A nanobody against a TfoX family protein, substitution by substitution

The target, a TfoX family protein from Hyphomicrobiales (possibly one domain of it): MFGGAGVYCDGLMFGLVAGEVLYFRVDAGNGAAFAAEGLEPFTYQARGRDVVLPYRRVPERLFDDPDEMTAWAREALAAARRAAARRRPRHGRSRP

The starting nanobody: QVQLQESGGGLVQAGGSLRLSCAASRSFYNVLELNWYRQPPGMQRELVATIIVDEDPSYADSVKGRFTISRDRARNTVYLQMNSLKPEDTGVYYCNAVGFRAGSSHPEEYWGQGTQVTVSS

The two are predicted to dock like this:
Amino acid sequence: MFGGAGVYCDGLMFGLVAGEVLYFRVDAGNGAAFAAEGLEPFTYQARGRDVVLPYRRVPERLFDDPDEMTAWAREALAAARRAAARRRPRHGRSRP
Amino acid sequence: QVQLQESGGGLVQAGGSLRLSCAASRSFYNVLELNWYRQPPGMQRELVATIIVDEDPSYADSVKGRFTISRDRARNTVYLQMNSLKPEDTGVYYCNAVGFRAGSSHPEEYWGQGTQVTVSS
Repeated sequence: MFGGAGVYCDGLMFGLVAGEVLYFRVDAGNGAAFAAEGLEPFTYQARGRDVVLPYRRVPERLFDDPDEMTAWAREALAAARRAAARRRPRHGRSRP
Repeated sequence: QVQLQESGGGLVQAGGSLRLSCAASRSFYNVLELNWYRQPPGMQRELVATIIVDEDPSYADSVKGRFTISRDRARNTVYLQMNSLKPEDTGVYYCNAVGFRAGSSHPEEYWGQGTQVTVSS
């Protein structure tokens, strides 16, 4: 039985496991696939409020299909990389 | 269990700068958000700055443009750079984290013990 844990690549969190549920990072680039299947976001309570993170549970079928799991994970990592690029200072880096 | 320890507080003249540090006893990989709060004398504790994982930092209006929150994952440390300090910035500053404890499926909240910041006119 898992506790909660982040899933990382190169220091970037692109996934989250809470209980027995896997969530992947979403943004506009990959969110349509999640919306099409009605997959709910990860939420928690802190500081007296509900927090909704940009992570949505994955389809259960991915656990039976390593190739599809890999494809969805790559899209989640791409979303995490886009978010990280947005956080960089304007003068500190060129855009790719 | 994550334990948080603040440092870097002290007495500074108005217009000066301080850098607060908050060291975690364990890796920040299980941390979902990192916050700085402050409690001015005789007032309630208020949120000052926030990093939620993979989001841009956010700030209270009263400190925006003067304070910067940042994180060093390699050192398990979060910082609050405080510039152009004013007497109204005086208070006890608390580090706060929300993250997973080992074996738990629910995030839990952790607080440091606080560090005093005093800004004299």

The site combined loops and strands of the target. It included a glycine-rich stretch around Gly4 and Ala5, the nonpolar Met13 and Ala18, the aromatic Phe42 and Tyr44, and a polar group formed by Arg25, Tyr55 and Arg87. At the start, the nanobody's CDR1 met Phe42 and Tyr44, CDR2 reached Met13 and the polar group, and CDR3 contacted Gly4, Ala18 and the segment from Tyr44 to Arg47.

All structures and binding effects described here came from computation, and none was measured at the bench. Residues are numbered sequentially along each chain, without an antibody numbering scheme. Each mutant was made from the running best, initially the starting nanobody, and compared with it.

With N30L, in CDR1, computed binding went up. The binder's Asn30 had only grazed the target's Gly4, Ala5, Gly6 and Tyr8, whereas leucine packed against Gly4 and Ala5. Such small residues leave a flat surface that a nonpolar side chain can cover, which probably explained the gain. This mutant became the running best.

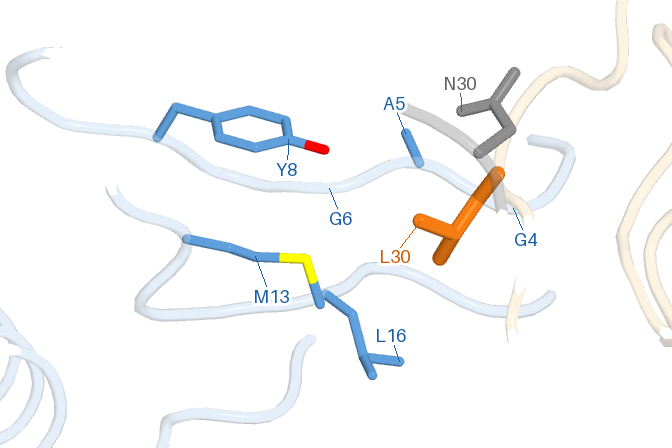
N30L near the target's Gly4, Ala5 and Met13, with the old side chain in gray, the new one in orange and target residues in blue. Throughout, dashed lines are the polar contacts of just the one model drawn; the text goes by what most predictions agree on, which may be fewer bonds.

S104G, in CDR3, left computed binding essentially unchanged. Serine and glycine both made only glancing contact with the target's Phe2, Gly3 and Gly4, so the hydroxyl seemed to contribute little. The running best kept its serine.

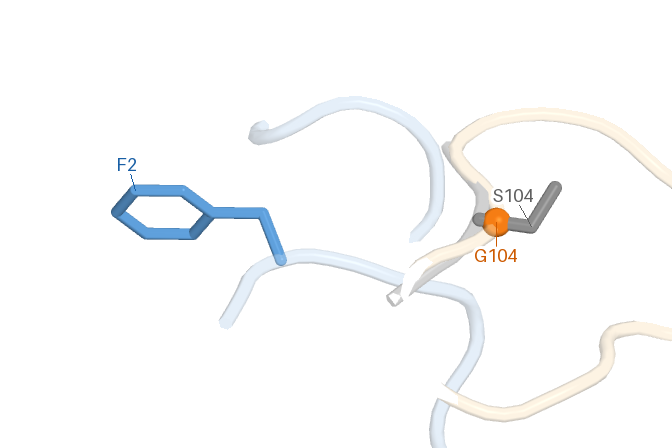
S104G beside the target's Phe2.

Y29V/F100V was predicted to destabilize the complex. In CDR1, Tyr29 had rested on the target's Gly4 and Ala5, but valine only brushed Ala5. In CDR3, Phe100 had covered Gly4, Ala18 and Phe42, and valine made no lasting contact. Both substitutions gave up packing surface, so the loss could not be assigned to either alone.

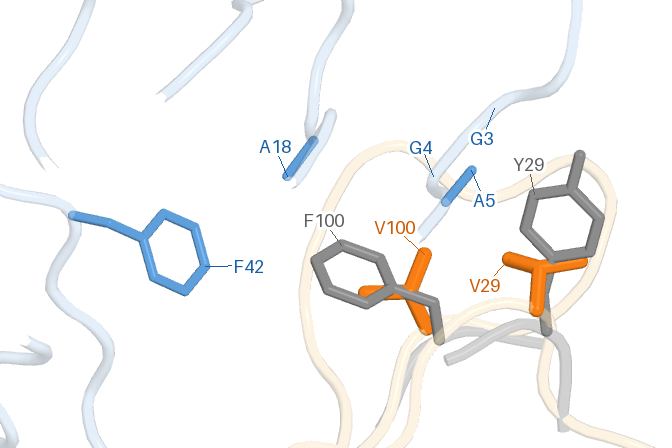
Y29V and F100V with the target's Gly4, Ala5, Ala18 and Phe42.

The mutant L30H/N35Q was inferior by the score. His30 kept leucine's packing on the target's Gly4 and Ala5 and added a hydrogen bond to the Gly6 backbone. Gln35, also in CDR1, packed and hydrogen-bonded with Arg47, which asparagine had hardly reached. Further contacts appeared elsewhere, so the contacts did not explain the decline. One possibility is that the new polar bonds failed to repay the cost of shedding water.

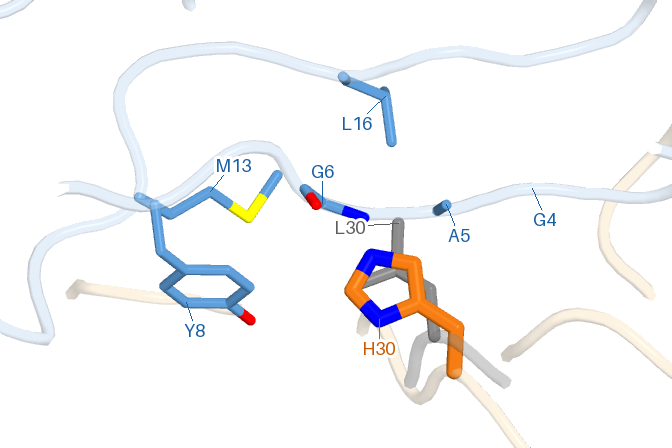
L30H among the target's Gly4, Ala5, Gly6 and Tyr8.

E33Q/V98I was predicted to stabilize the complex. In CDR1, Gln33 preserved glutamate's hydrogen bond and packing with the target's Tyr44, while giving up a salt bridge, which in the running best had been to Arg47. In CDR3, Val98 had packed on Tyr44, and the longer isoleucine reached Ala46 as well. Better nonpolar filling or the removal of a charge beside the aromatic ring could have helped, but the two were not tested separately. Both substitutions joined N30L in the running best.

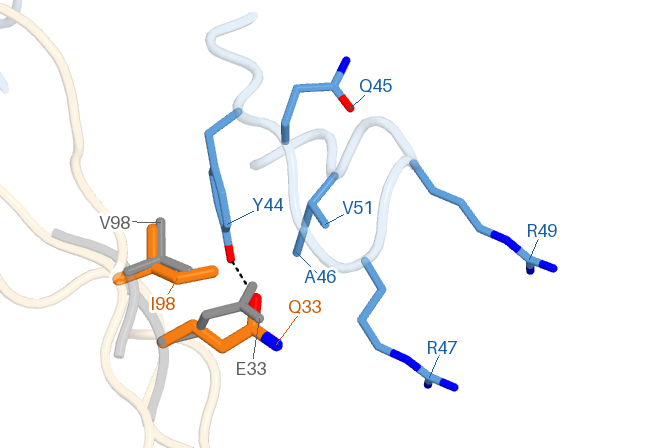
E33Q and V98I around the target's Tyr44, Ala46 and Arg47.

Computed binding fell steeply with D54P/I98G, and no reliable bound arrangement was found. In CDR2, Asp54 had formed a salt bridge with the target's Arg25, a hydrogen bond to Tyr55 and a backbone hydrogen bond to Arg87. Proline has neither a carboxylate nor a backbone NH, and glycine could not replace the packing of Ile98 on Tyr44 and Ala46. Either loss might have been enough.

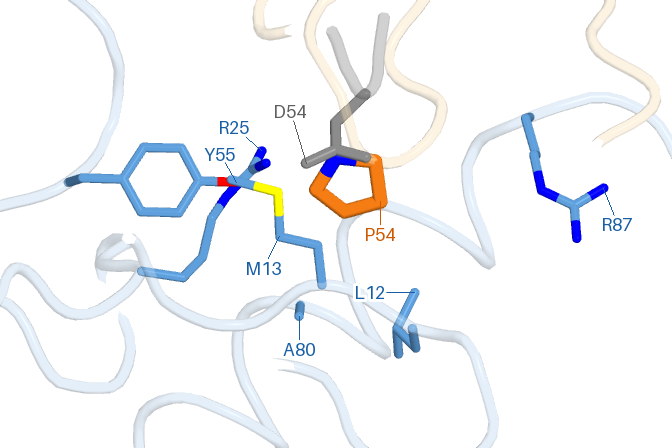
D54P near the target's Arg25, Tyr55 and Arg87.

L30Y was far inferior by the score. In the running best, Leu30 now lay against the target's Ala5 and Met13. Tyrosine instead packed along Gly4, Ala5 and Gly6 and hydrogen-bonded to Tyr8, and other contacts appeared, including the binder's Trp111 on Arg47. These additions did not account for so large a drop. The lost contact between position 30 and Met13 suggested that a rigid, polar-tipped ring could not sit where leucine had.

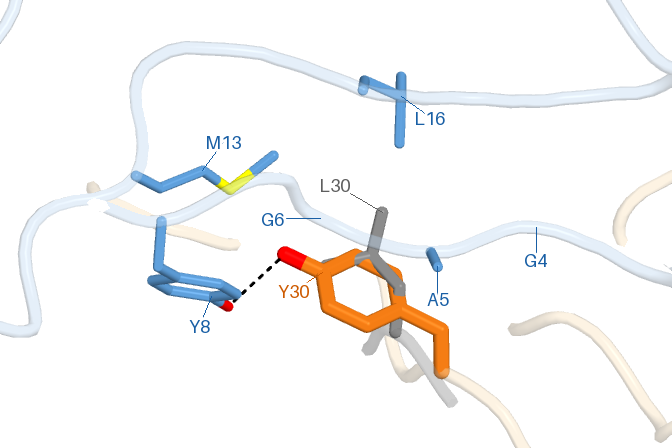
L30Y with the target's Gly4, Ala5, Gly6, Tyr8 and Met13.

After I52F, in CDR2, computed binding went down. Ile52 had only skimmed the target's Tyr44 and Leu53, and phenylalanine packed on Val51 and Leu53. However, the binder's Gln33 lost its packing on Tyr44, and Asp54 lost its hydrogen bond to Tyr55. The larger ring apparently made its own contacts by displacing more useful ones.

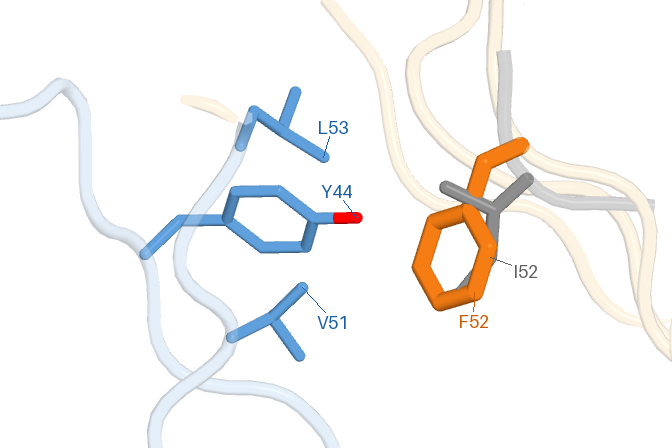
I52F next to the target's Tyr44, Val51 and Leu53.

L32W/P107Y was predicted to destabilize the complex severely, leaving no dependable model of the bound state. Leu32 in CDR1 had packed against the target's Phe42 and Tyr44, while Pro107 in CDR3 had lightly touched Tyr44. Placing large aromatics at both positions may have overcrowded this patch, although without a trustworthy structure that remained a guess.

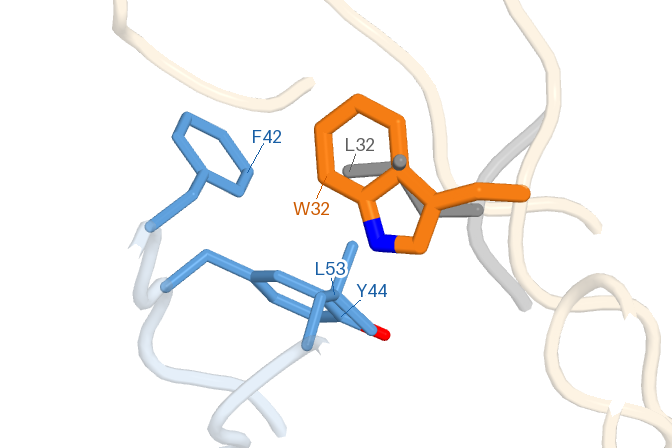
L32W by the target's Phe42, Tyr44 and Leu53.

Y29S/S104G was superior by the score. Tyr29 had packed on the target's Gly4, whereas serine hydrogen-bonded to its backbone, which is accessible because glycine has no side chain. Gly104 retained the backbone-to-backbone hydrogen bond that Ser104 made with Gly4 in the running best. Since S104G alone had been neutral, Y29S was the likelier source of the gain, though that earlier test used a different background. Both substitutions were carried forward into the running best.

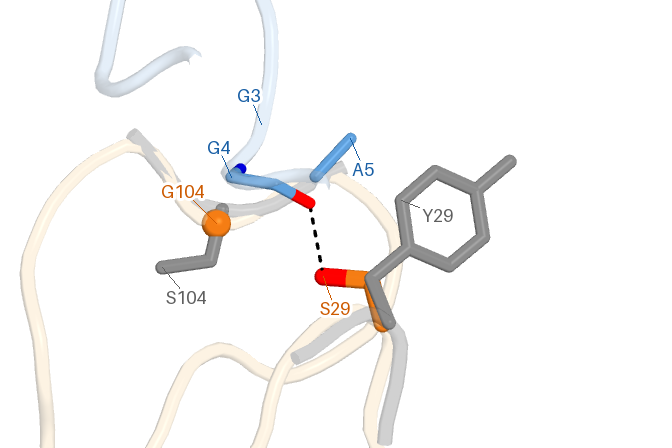
Y29S and S104G at the target's Gly3, Gly4 and Ala5.

With E55A/P107G, computed binding declined. Glu55 in CDR2 had formed a salt bridge with the target's Arg25, and alanine merely grazed Arg87. Glycine at 107 gave up proline's packing on Tyr44. The binder's Leu30 gained contact with Leu16, but Gly104 lost its backbone bond to Gly4. The missing charge, a more flexible CDR3, or both could have been responsible.

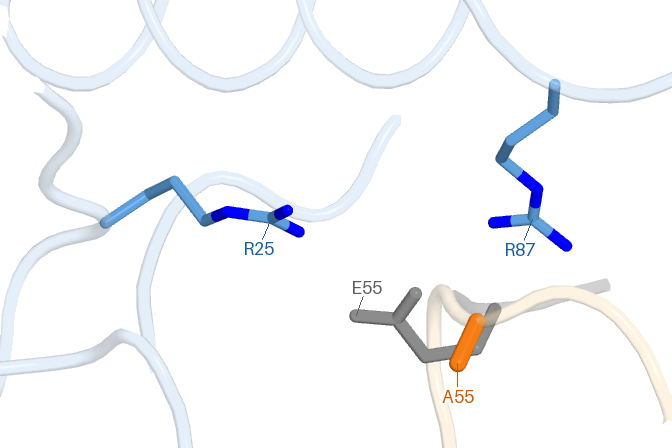
E55A with the target's Arg25 and Arg87.

L32P sent computed binding sharply down. Leucine had spanned the target's Phe42 and Tyr44, while proline reached only Tyr44. A new backbone hydrogen bond between the binder's Ser105 and the target's Gly19 did not compensate. This single substitution pointed to the value of covering both rings, although proline may also have distorted CDR1.

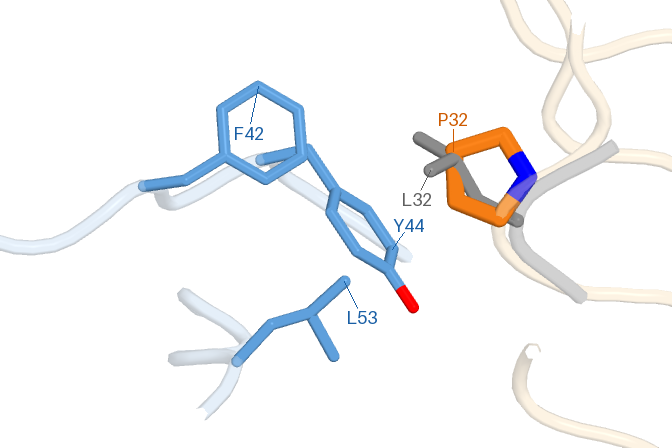
L32P against the target's Phe42 and Tyr44.

L30M/D56Y proved inferior by the score. Met30 kept leucine's contacts with the target's Ala5 and Met13 and extended to Leu16. In CDR2, Tyr56 retained aspartate's packing on Arg87 and hydrogen bond to the Arg88 backbone, and added one to the Arg87 backbone. Against these gains, the binder's Gly104 lost its bond to Gly4. That loss, or the removal of a negative charge near the arginines, may have outweighed the extra contact.

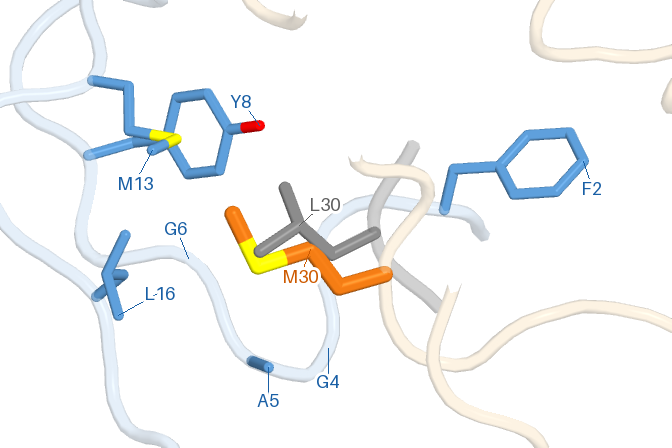
L30M among the target's Ala5, Met13 and Leu16.

For L32W/I52V, computed binding dropped heavily and no credible bound structure emerged. The packing of Leu32 on the target's Phe42 and Tyr44 was again at stake, whereas Ile52 had only marginal contact with Tyr44 and Leu53. Tryptophan at 32 was common to this mutant and L32W/P107Y, making its bulk the leading suspect, though it was never tested alone.

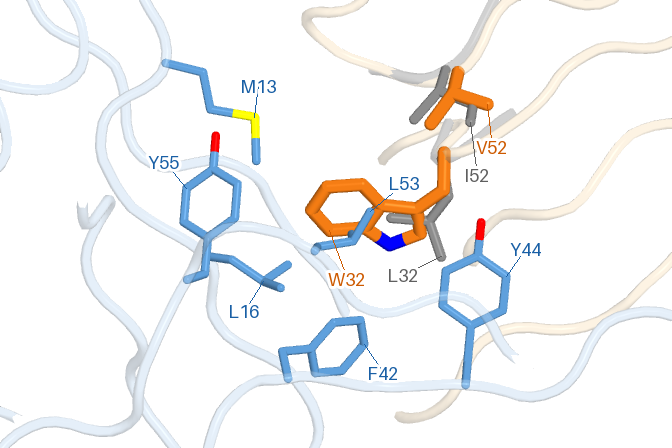
L32W and I52V near the target's Phe42, Tyr44 and Leu53.

I98L was predicted to destabilize the complex strongly. Isoleucine had packed on the target's Tyr44 and Ala46, and leucine kept only Tyr44. The two side chains are isomers, so shape was the likely issue. Isoleucine, like the original valine, branches next to the backbone, which may have suited both the local conformation and the space available.

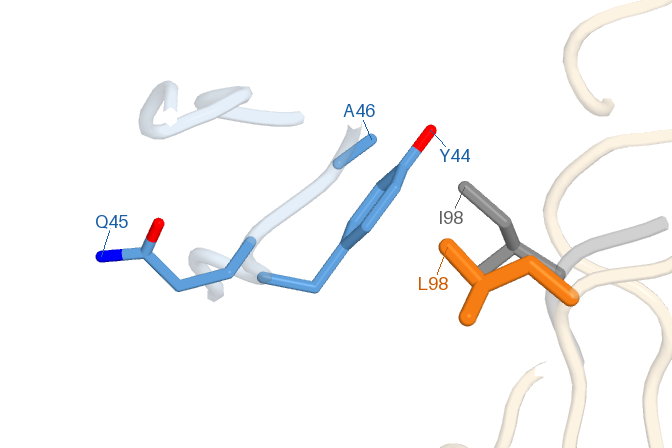
I98L beside the target's Tyr44, Gln45 and Ala46.

I51L/F100M made no appreciable difference to computed binding. The binder's position 51, in CDR2, had no persistent target contact with either residue. Met100 kept phenylalanine's packing on the target's Gly4 and Ala18 but not on Phe42. Meanwhile the binder's Leu30 reached Leu16, and Ser105 made a backbone bond to Gly19, perhaps offsetting that loss. A long nonpolar side chain seemed able to stand in for the ring, but the running best was unchanged.

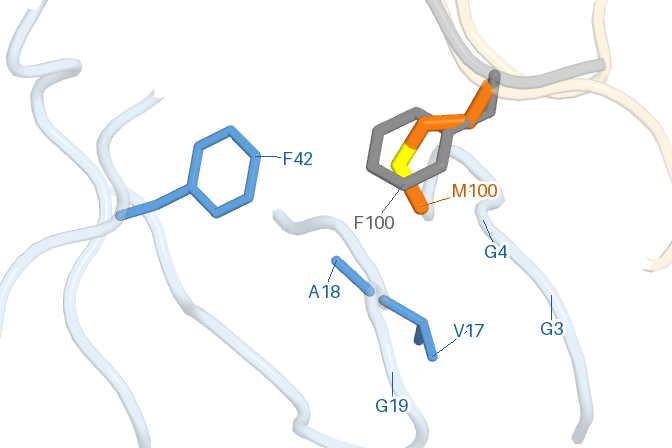
F100M with the target's Gly4, Ala18 and Phe42.

Q33M came out far inferior by the score. Glutamine had both packed on and hydrogen-bonded to the target's Tyr44, whereas methionine did neither and only brushed Arg49 and Val51. The binder's framework residue Tyr37 also lost its packing on Arg47. Glutamate and glutamine had each supplied the bond to Tyr44, so a polar tip appeared to be what held this side chain in place.

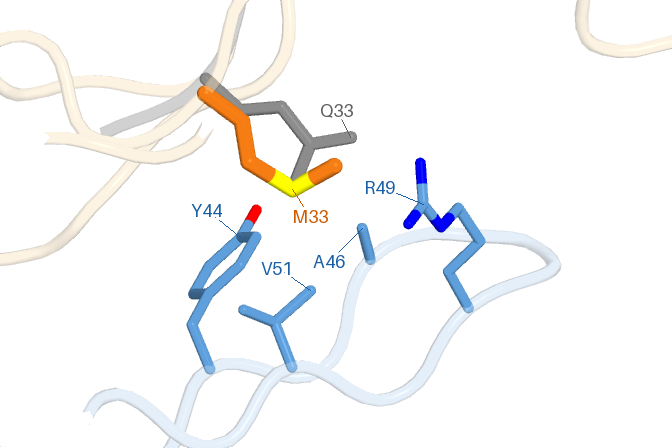
Q33M near the target's Tyr44, Arg49 and Val51.

V53T/S105D lowered computed binding. In CDR2, threonine packed on the target's Met13 as valine had, but brought a hydroxyl to a nonpolar contact. In CDR3, Asp105, like serine, made only faint contact with Gly3 and Gly19. The binder's Leu30 shifted from Met13 to Gly4, and Gly104 lost its backbone bond to Gly4. Added polarity at either position might have unsettled these neighbors.

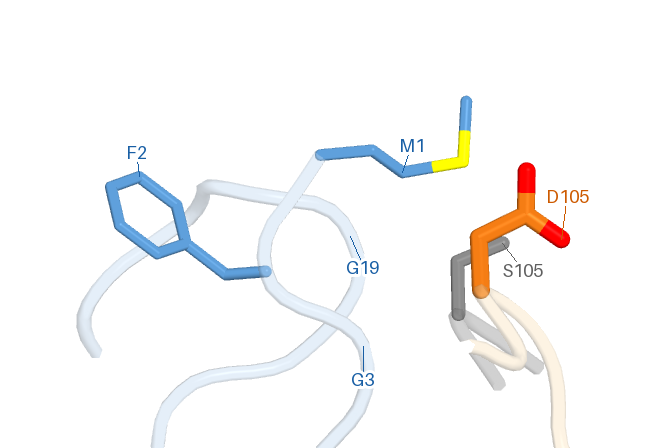
S105D by the target's Phe2, Gly3 and Gly19.

The best design overall was Y29S/N30L/E33Q/V98I/S104G. It was far superior to the starting nanobody by the score, and its interface was predicted with confidence.

Its sequence: QVQLQESGGGLVQAGGSLRLSCAASRSFSLVLQLNWYRQPPGMQRELVATIIVDEDPSYADSVKGRFTISRDRARNTVYLQMNSLKPEDTGVYYCNAIGFRAGGSHPEEYWGQGTQVTVSS

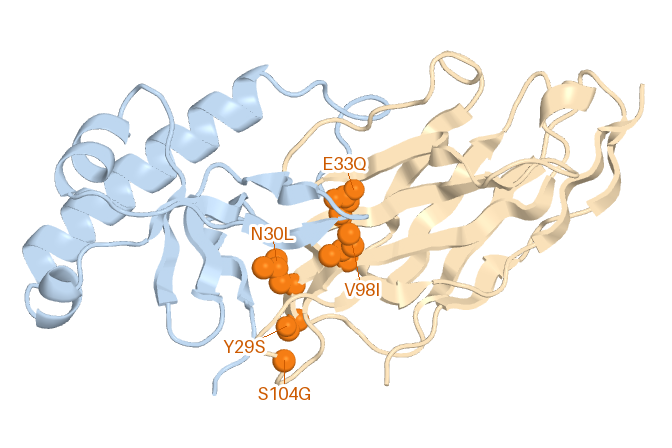
The final complex, with the target in pale blue, the binder in pale orange and the side chains that differ from the start as orange spheres.

Around the target's Tyr44, the predictions favored a precise fit: leucine at binder position 32 to cover Phe42 and Tyr44, glutamine at 33 to hydrogen-bond with Tyr44, and isoleucine at 98 to reach Ala46, with Pro107 alongside. Along the glycine-rich stretch, they favored serine at 29 and a small residue at 104, both bonding to the Gly4 backbone. Leucine suited position 30, against Ala5 and Met13, and a large nonpolar side chain, phenylalanine or methionine, suited 100, over Gly4 and Ala18. In CDR2, the favored design kept Val53 on Met13 and the acidic Asp54, Glu55 and Asp56 facing Arg25, Tyr55 and Arg87, although these positions were changed only in pairs with others.

The predictions argued against tyrosine at 30, proline and probably tryptophan at 32, methionine at 33, phenylalanine at 52 and leucine at 98. They also discouraged judging a design by added contacts alone, since several mutants gained some while their computed binding went down.